Target, a protein adenylyltransferase from Methanomicrobiales: MVSIAVTTIIRKGRGGEDLRRLEEHLTILRESFGVRRIGIFGSVARGEETPASDIDILVEFARGRATFQNFMSLIAYLEDLFGRKVDVVTTGGIDPYLRPYTLREVIWCEA

Starting binder, a nanobody (VHH): QVQLQESGGGLVQPGGSLRLSCAASGTTVSTSAMGWYRQAPGKERELVASIPPLDNIHYAESVEGRFTISRDNVKNTLYLQMNSLKPEDTAMYYCRDIIKDSWGQGTQVTVSS

Modelled complex:
């Protein structure tokens, strides 16, 4: 679980820029990609990212939008948006062993 | 610098058709996430159609089945074919490079009986 103080620090650092960039695109993500929720986890959420770090994205799609084409299109979109590699995981696709840890650290974009 | 120039708008009767064009420079239409938006008087700008990477095309519910987004890689141009036009389609139509957040100046479409 990420505390309020840690979340505030992350939002002001490099990870905060990634989150803000993602939040600026929430409307298109919802409308064109059918995204219900999207957030950042992994090294970016922990404040441990480097310029070379992949961005770990957690996404929840609306019903019927979790298709292979939509998923691959979203990856391509986000890689263009961030200018670096992203790893996208759906909420239904989280490794069950890692699920509690992933959900504990994820920082969801706020509308 | 991205420059987008829309054309093809005009006055048309209900049930008519129009084809909008968006000539682009400073971006590659074939690989960029591109979209058509519209703004009717007194309303917010809304997405009409988008063509994200890998041609994962999406239409607003109000235009699905009537409008078709496409692109010509040789001319670096985005298109919107609008068929079965209705008065509620009346708006200023804008082309957008979504990631670069670049907009054209718009082309007016007016559908009146």
């Amino acid at each position: 679980m990420v505390s309020i103080a840690v979340t505030t620090i992350i939002r002001k650092g490099r990870g905060g820029e990634d989150l803000r960039r993602l939040e600026e695109h929430l409307t298109i993500l919802r409308e064109s990609f059918g995204v219900r929720r999207i957030g950042i986890f992994g090294s970016v959420a922990r404040g441990e990212e480097t310029p070379a770090s992949d961005i770990d994205i957690l996404v929840e799609f609306a019903r019927g939008r979790a298709t292979f084409q939509n998923f691959m299109s979203l990856i391509a979109y986000l890689e263009d948006l961030f200018g670096r590699k992203v790893d996208v995981v759906t909420t239904g696709g989280i490794d069950p062993y890692l699920r509690p840890y992933t959900l504990r650290e994820v920082i969801w974009c706020e509308a | 610098q991205v420059q987008l120039q829309e054309s093809g708008g005009g006055l048309v009767q209900p049930g008519g058709s129009l084809r909008l064009s968006c000539a682009a420079s400073g971006t590659t239409v074939s690989t960029s996430a591109m979209g058509w938006y519209r703004q009717a008087p007194g309303k917010e700008r809304e997405l009409v159609a988008s063509i994200p990477p890998l041609d994962n095309i999406h239409y607003a519910e109000s235009v699905e089945g009537r409008f078709t987004i496409s692109r010509d890689n040789v001319k670096n141009t985005l298109y919107l074919q609008m068929n079965s036009l209705k008065p509620e389609d009346t708006a200023m139509y804008y082309c957008r490079d979504i990631i670069k957040d670049s907009w054209g100046q718009g082309t007016q479409v007016t559908v009146s009986s």

The site is mostly helical, comprising target H25, I28, E31, S32, F33, Q69, N70, M72, S73, A76, Y77, D80 and L81, along with loop residue R65. Numbering runs sequentially along each chain, without an antibody scheme. Every structure and binding effect here is computed, not measured. Each design is built from and compared with the incumbent, the best so far.

Problem. In the binder, P52 of CDR2 touches target F33, and I99 of CDR3 lies against target Y77, D80 and L81. What does P52L+I99M do?

Solution. It is predicted to strengthen binding greatly and becomes the incumbent. L52 reaches target S32 as well as F33, while M99 keeps the same partners. Leucine's reach or methionine's flexibility may improve the nonpolar fit, but neither substitution is tested alone.

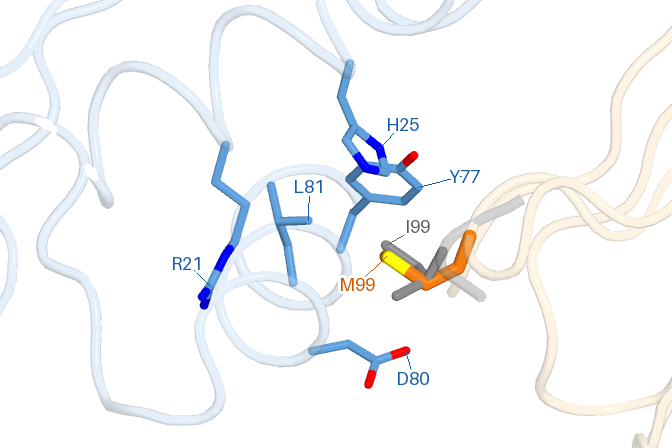
I99M near target Y77, D80 and L81, with the old side chain gray, the new one orange and target residues blue. The close-ups each come from a single predicted structure, whose polar contacts are dashed; only those that persist from model to model count as bonds in the text.

Problem. Binder L52 rests on target S32 and F33. How does L52N fare?

Solution. Computed binding goes down sharply, and no reliable pose emerges. Asparagine is close to leucine in size but polar, so it probably makes a poor partner for the F33 ring.

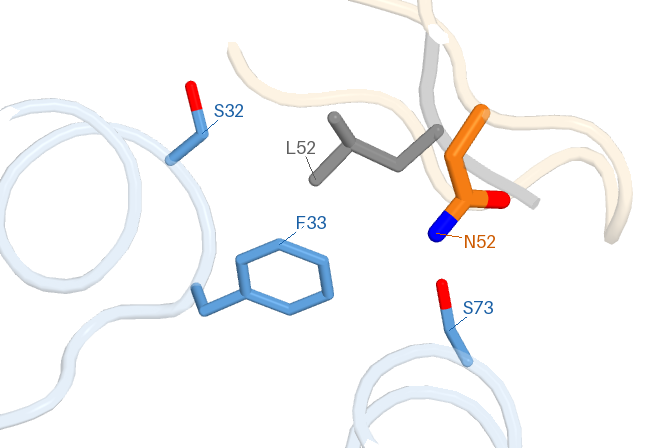
L52N overlaid on the earlier pose, near target S32, F33 and S73.

Problem. Binder I98, in CDR3, contacts target I28. What follows from I98F?

Solution. The design is predicted to bind more tightly and takes over as incumbent. F98 touches both I28 and Y77 of the target, suggesting that a longer reach helps. Elsewhere, binder N56 gains contact with target Q69 and binder R96 with I28, while binder H58 trades S32 for R65.

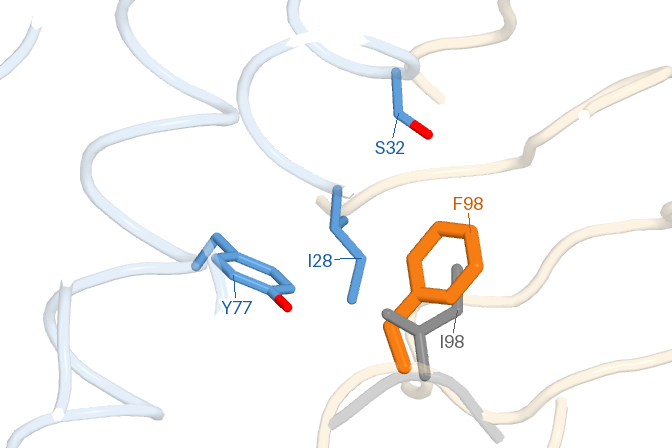
I98F beside target I28, S32 and Y77.

Problem. Binder S50, in CDR2, hydrogen-bonds to target S32, and L52 touches S32 and F33. What is the effect of S50F+L52F?

Solution. The pair is predicted to destabilize the complex severely, leaving its arrangement uncertain. Losing the serine hydroxyl or crowding two rings around S32 could each be responsible.

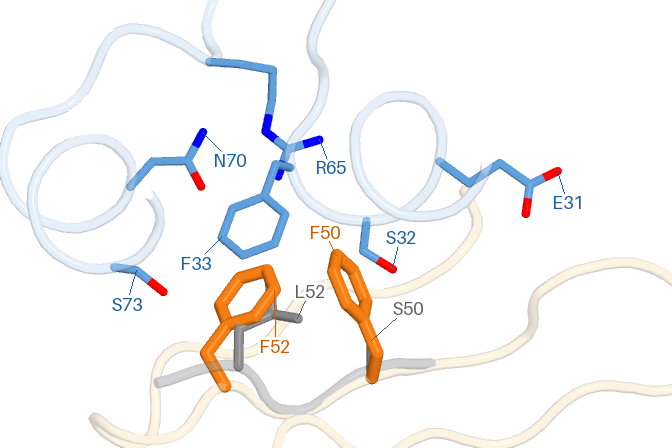
S50F+L52F superimposed on the earlier pose, near target E31, S32 and F33.

Problem. Binder A33, in CDR1, sits against target Y77, with L52 against S32 and F33. How does A33T+L52F compare?

Solution. It scores far below the incumbent and cannot be placed with confidence. L52F is shared with the previous design, which casts suspicion on the ring, although branched threonine might also crowd Y77.

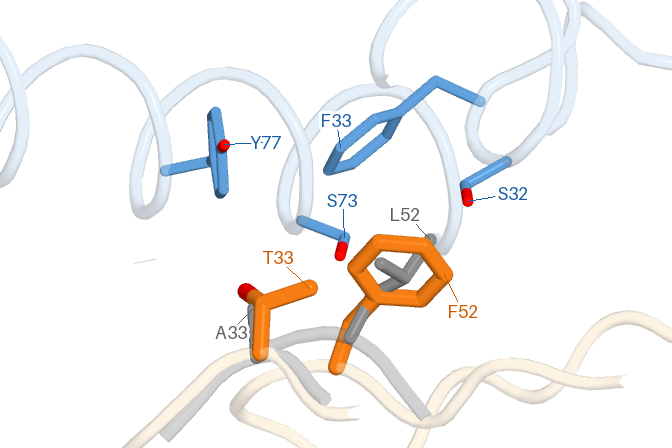
A33T+L52F on the earlier pose, with target S32, F33 and Y77.

Problem. Binder S50 bonds to target S32, while M99 meets Y77, D80 and L81. What happens with S50Y+M99I?

Solution. The design is predicted to bind much more weakly, with no dependable pose. Isoleucine was already accommodated at 99 in the starting binder, so bulky tyrosine at 50 is the likelier cause.

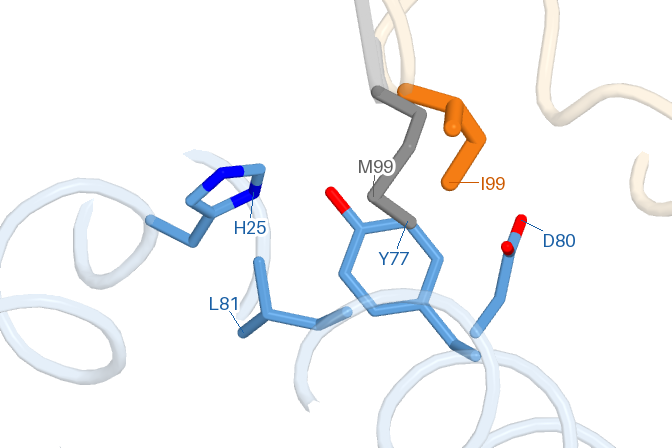
M99I laid onto the earlier pose, near target Y77, D80 and L81.

Problem. Binder D55, in CDR2, makes a backbone hydrogen bond to target Q69. What does D55V do?

Solution. It is predicted to weaken binding greatly, and the pose becomes uncertain. A backbone bond does not itself require aspartate, so the contacts leave this unexplained. Aspartate often supports tight turns and may help shape this loop.

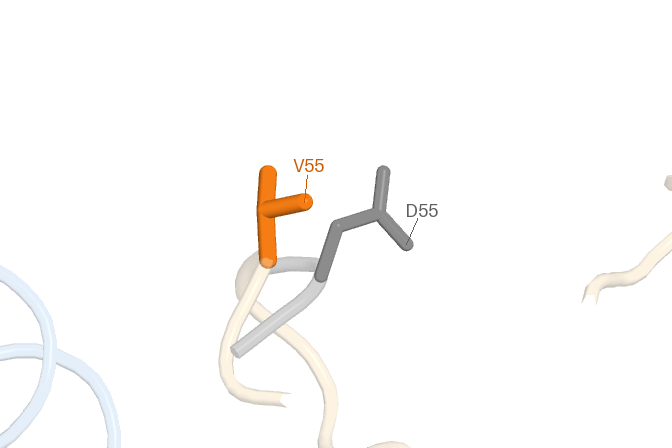
D55V, with no target residue close enough to draw.

Problem. Binder N56, in CDR2, touches target Q69 and S73 and hydrogen-bonds to N70 and S73. How does N56H fare?

Solution. Computed binding is essentially unchanged, so the incumbent stays. H56 lies against all of these residues and keeps the bond to N70 but loses the one to S73, while binder H58 regains target S32. Histidine's polar ring seems an adequate stand-in for the amide.

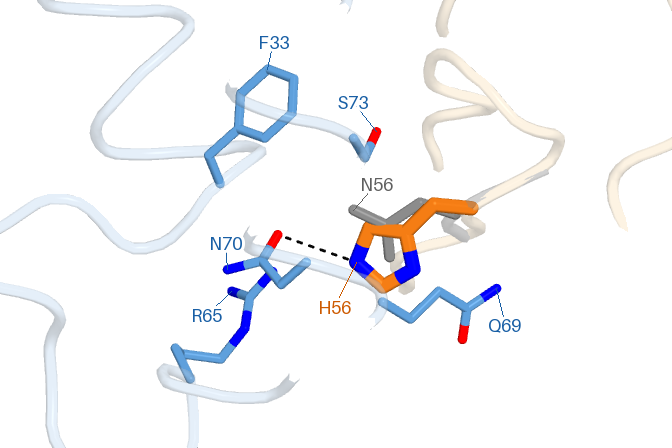
N56H among target Q69, N70 and S73.

Problem. Binder D55 engages target Q69 through a backbone bond. What is the result of D55Q?

Solution. The design scores far below the incumbent and has no trustworthy pose. Glutamine is polar but longer and uncharged, so polarity alone appears insufficient.

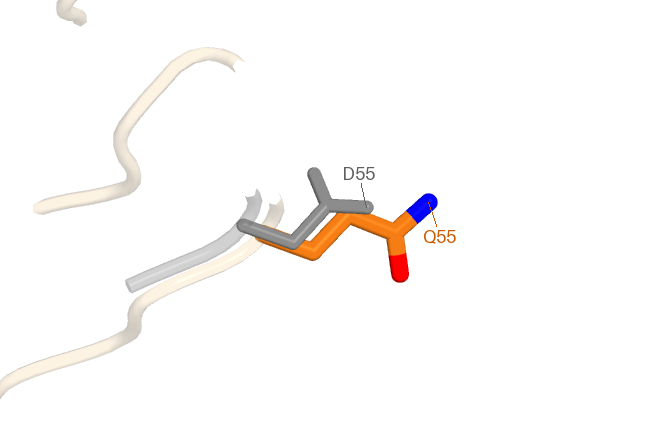
D55Q on the earlier pose, with no target residue within drawing range.

Problem. Binder L52 still contacts target S32 and F33, but the incumbent now carries F98. What does L52N do in this setting?

Solution. Computed binding again goes down steeply, without a reliable pose. The apparent need for a nonpolar partner at F33 persists despite the change in CDR3.

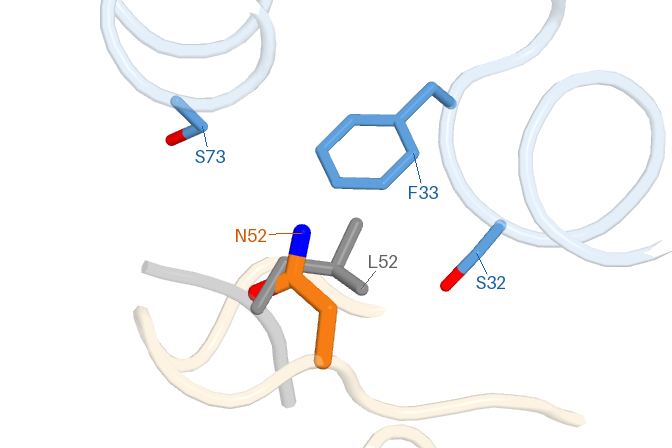
L52N beside target S32, F33 and S73.

Problem. Consider binder D55 and its backbone bond to target Q69 again. How does D55E compare?

Solution. It is predicted to destabilize the complex greatly, and the binder's placement is unresolved. Glutamate preserves the charge, so aspartate's short geometry probably matters, a reading that also fits the valine and glutamine results.

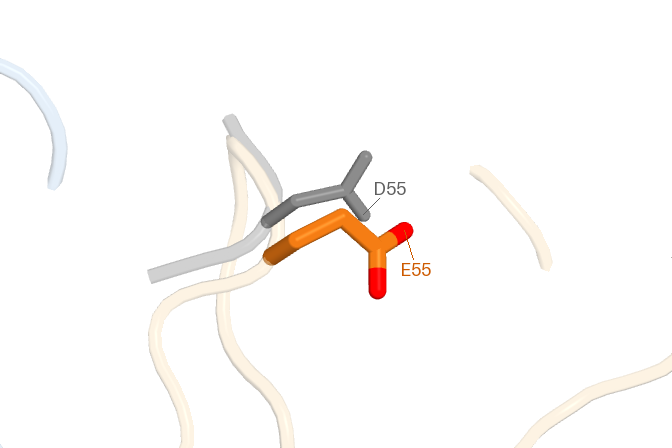
D55E, with no target residue near enough to show.

Problem. Binder S50 hydrogen-bonds to target S32, and F98 touches I28 and Y77. What follows from S50Y+F98R?

Solution. The pair is predicted to bind far more weakly, with no convincing pose. Arginine brings charge to a largely nonpolar patch, but S50Y also appeared in an earlier steep loss and could account for this one.

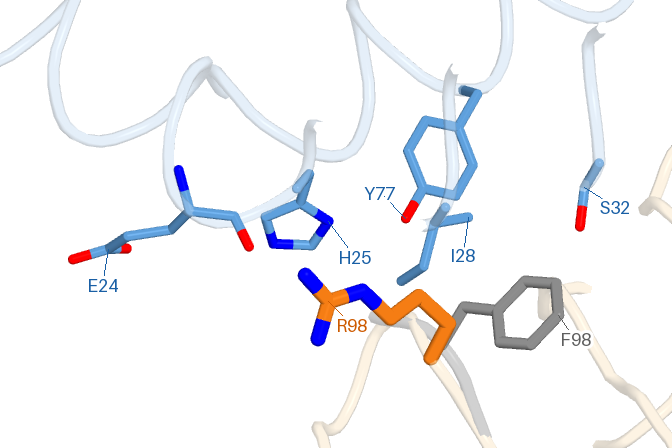
F98R overlaid on the earlier pose, near target I28, S32 and Y77.

Problem. Binder L52 contacts target S32 and F33. Its neighbor P53 rests on A76 and Y77 and makes a backbone hydrogen bond to S73. What does L52H+P53H do?

Solution. Computed binding goes down by a large margin, and the pose is in doubt. Polar rings may suit this patch poorly, and removing proline may loosen CDR2. The two effects cannot be separated.

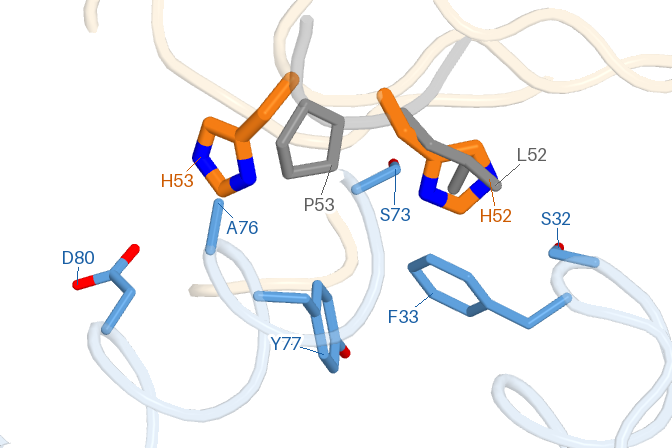
L52H+P53H on the earlier pose, with target F33, S73, A76 and Y77.

Problem. Binder P53 meets target S73, A76 and Y77, while D55 has its backbone bond to Q69. How does P53L+D55K fare?

Solution. It scores far below the incumbent, with no credible pose. Given the other substitutions at 55, losing aspartate could suffice, so this says little about leucine at 53.

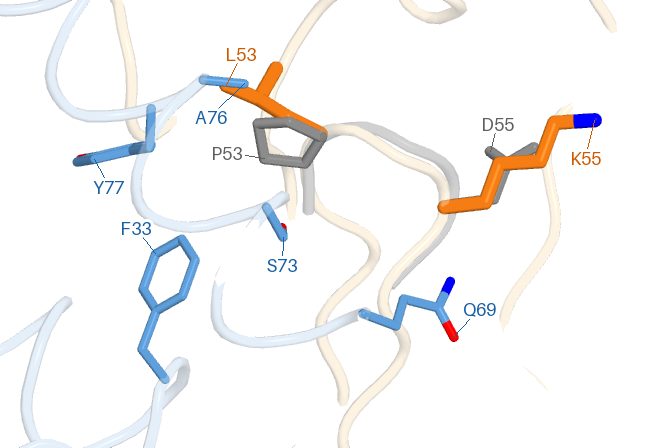
P53L+D55K superimposed on the earlier pose, near target Q69, S73, A76 and Y77.

Problem. Binder R96, in CDR3, leans on target I28. What is the effect of R96M?

Solution. It is predicted to weaken binding greatly. M96 only grazes I28, and a new hydrogen bond from binder Y37 to target E31 does not compensate. Arginine's length or charge may matter, though the contacts hardly explain so large a drop.

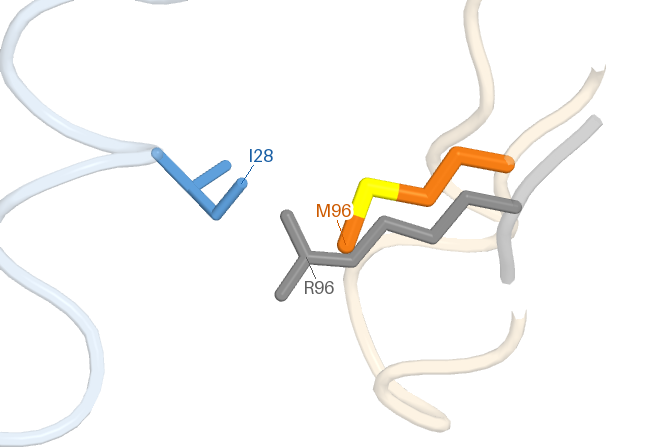
R96M beside target I28.

Problem. Binder A33 touches target Y77, and F98 touches I28 and Y77. What happens with A33S+F98Q?

Solution. The pair is predicted to stabilize the complex and becomes the incumbent. S33 stays against Y77. Q98 gives up Y77, keeps I28 and hydrogen-bonds to target S32, which binder H58 also touches again. Glutamine may combine useful reach with a polar tip suited to S32, but the gain cannot be assigned to either substitution alone.

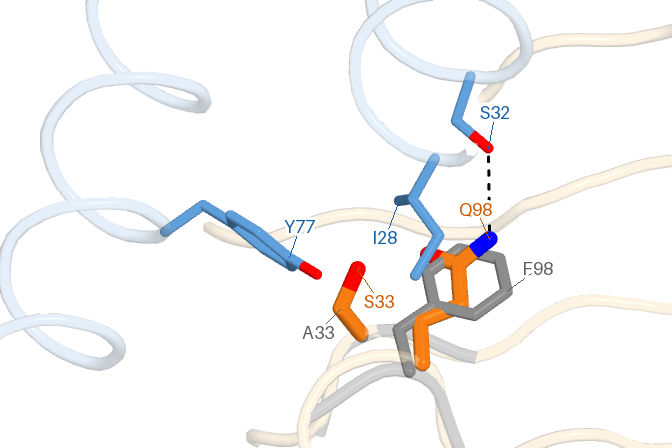
A33S+F98Q with target I28, S32 and Y77.

The best design overall carries A33S+P52L+I98Q+I99M relative to the start. It is predicted to bind far more tightly, with a confidently modelled interface.

Final sequence: QVQLQESGGGLVQPGGSLRLSCAASGTTVSTSSMGWYRQAPGKERELVASILPLDNIHYAESVEGRFTISRDNVKNTLYLQMNSLKPEDTAMYYCRDQMKDSWGQGTQVTVSS

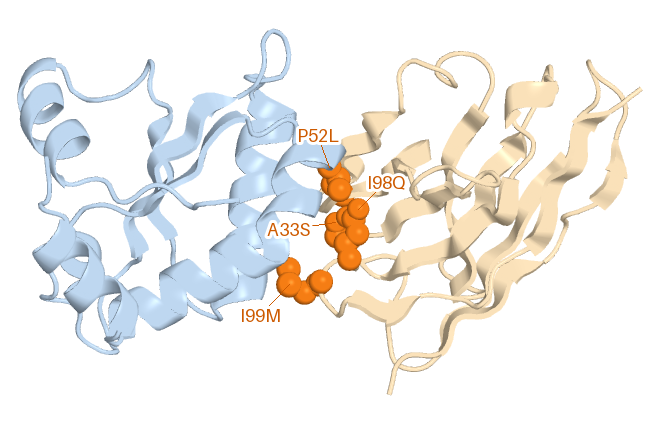
The final complex, with the target pale blue, the binder pale orange and side chains that differ from the start as orange spheres.

The predictions favor nonpolar side chains at binder 52 and 99: leucine against target F33, and methionine against Y77, D80 and L81. Small residues appear to suit 33, beside target Y77, and 50, where serine bonds to S32. Position 98 seems to need reach beyond target I28, either phenylalanine toward Y77 or, in the best design with S33, glutamine toward S32.

The predictions also favor keeping binder D55 and R96, and accept asparagine or histidine at 56 opposite target N70. Binder P53 is sensible to retain, though it is replaced only in pairs. Binder L47, L54 and H58 contribute contacts but are untested. The clearest things to avoid are asparagine at 52, methionine at 96 and even conservative changes at 55. Rings at 50, 52 or 53 also look unfavorable, on the weaker evidence of paired substitutions.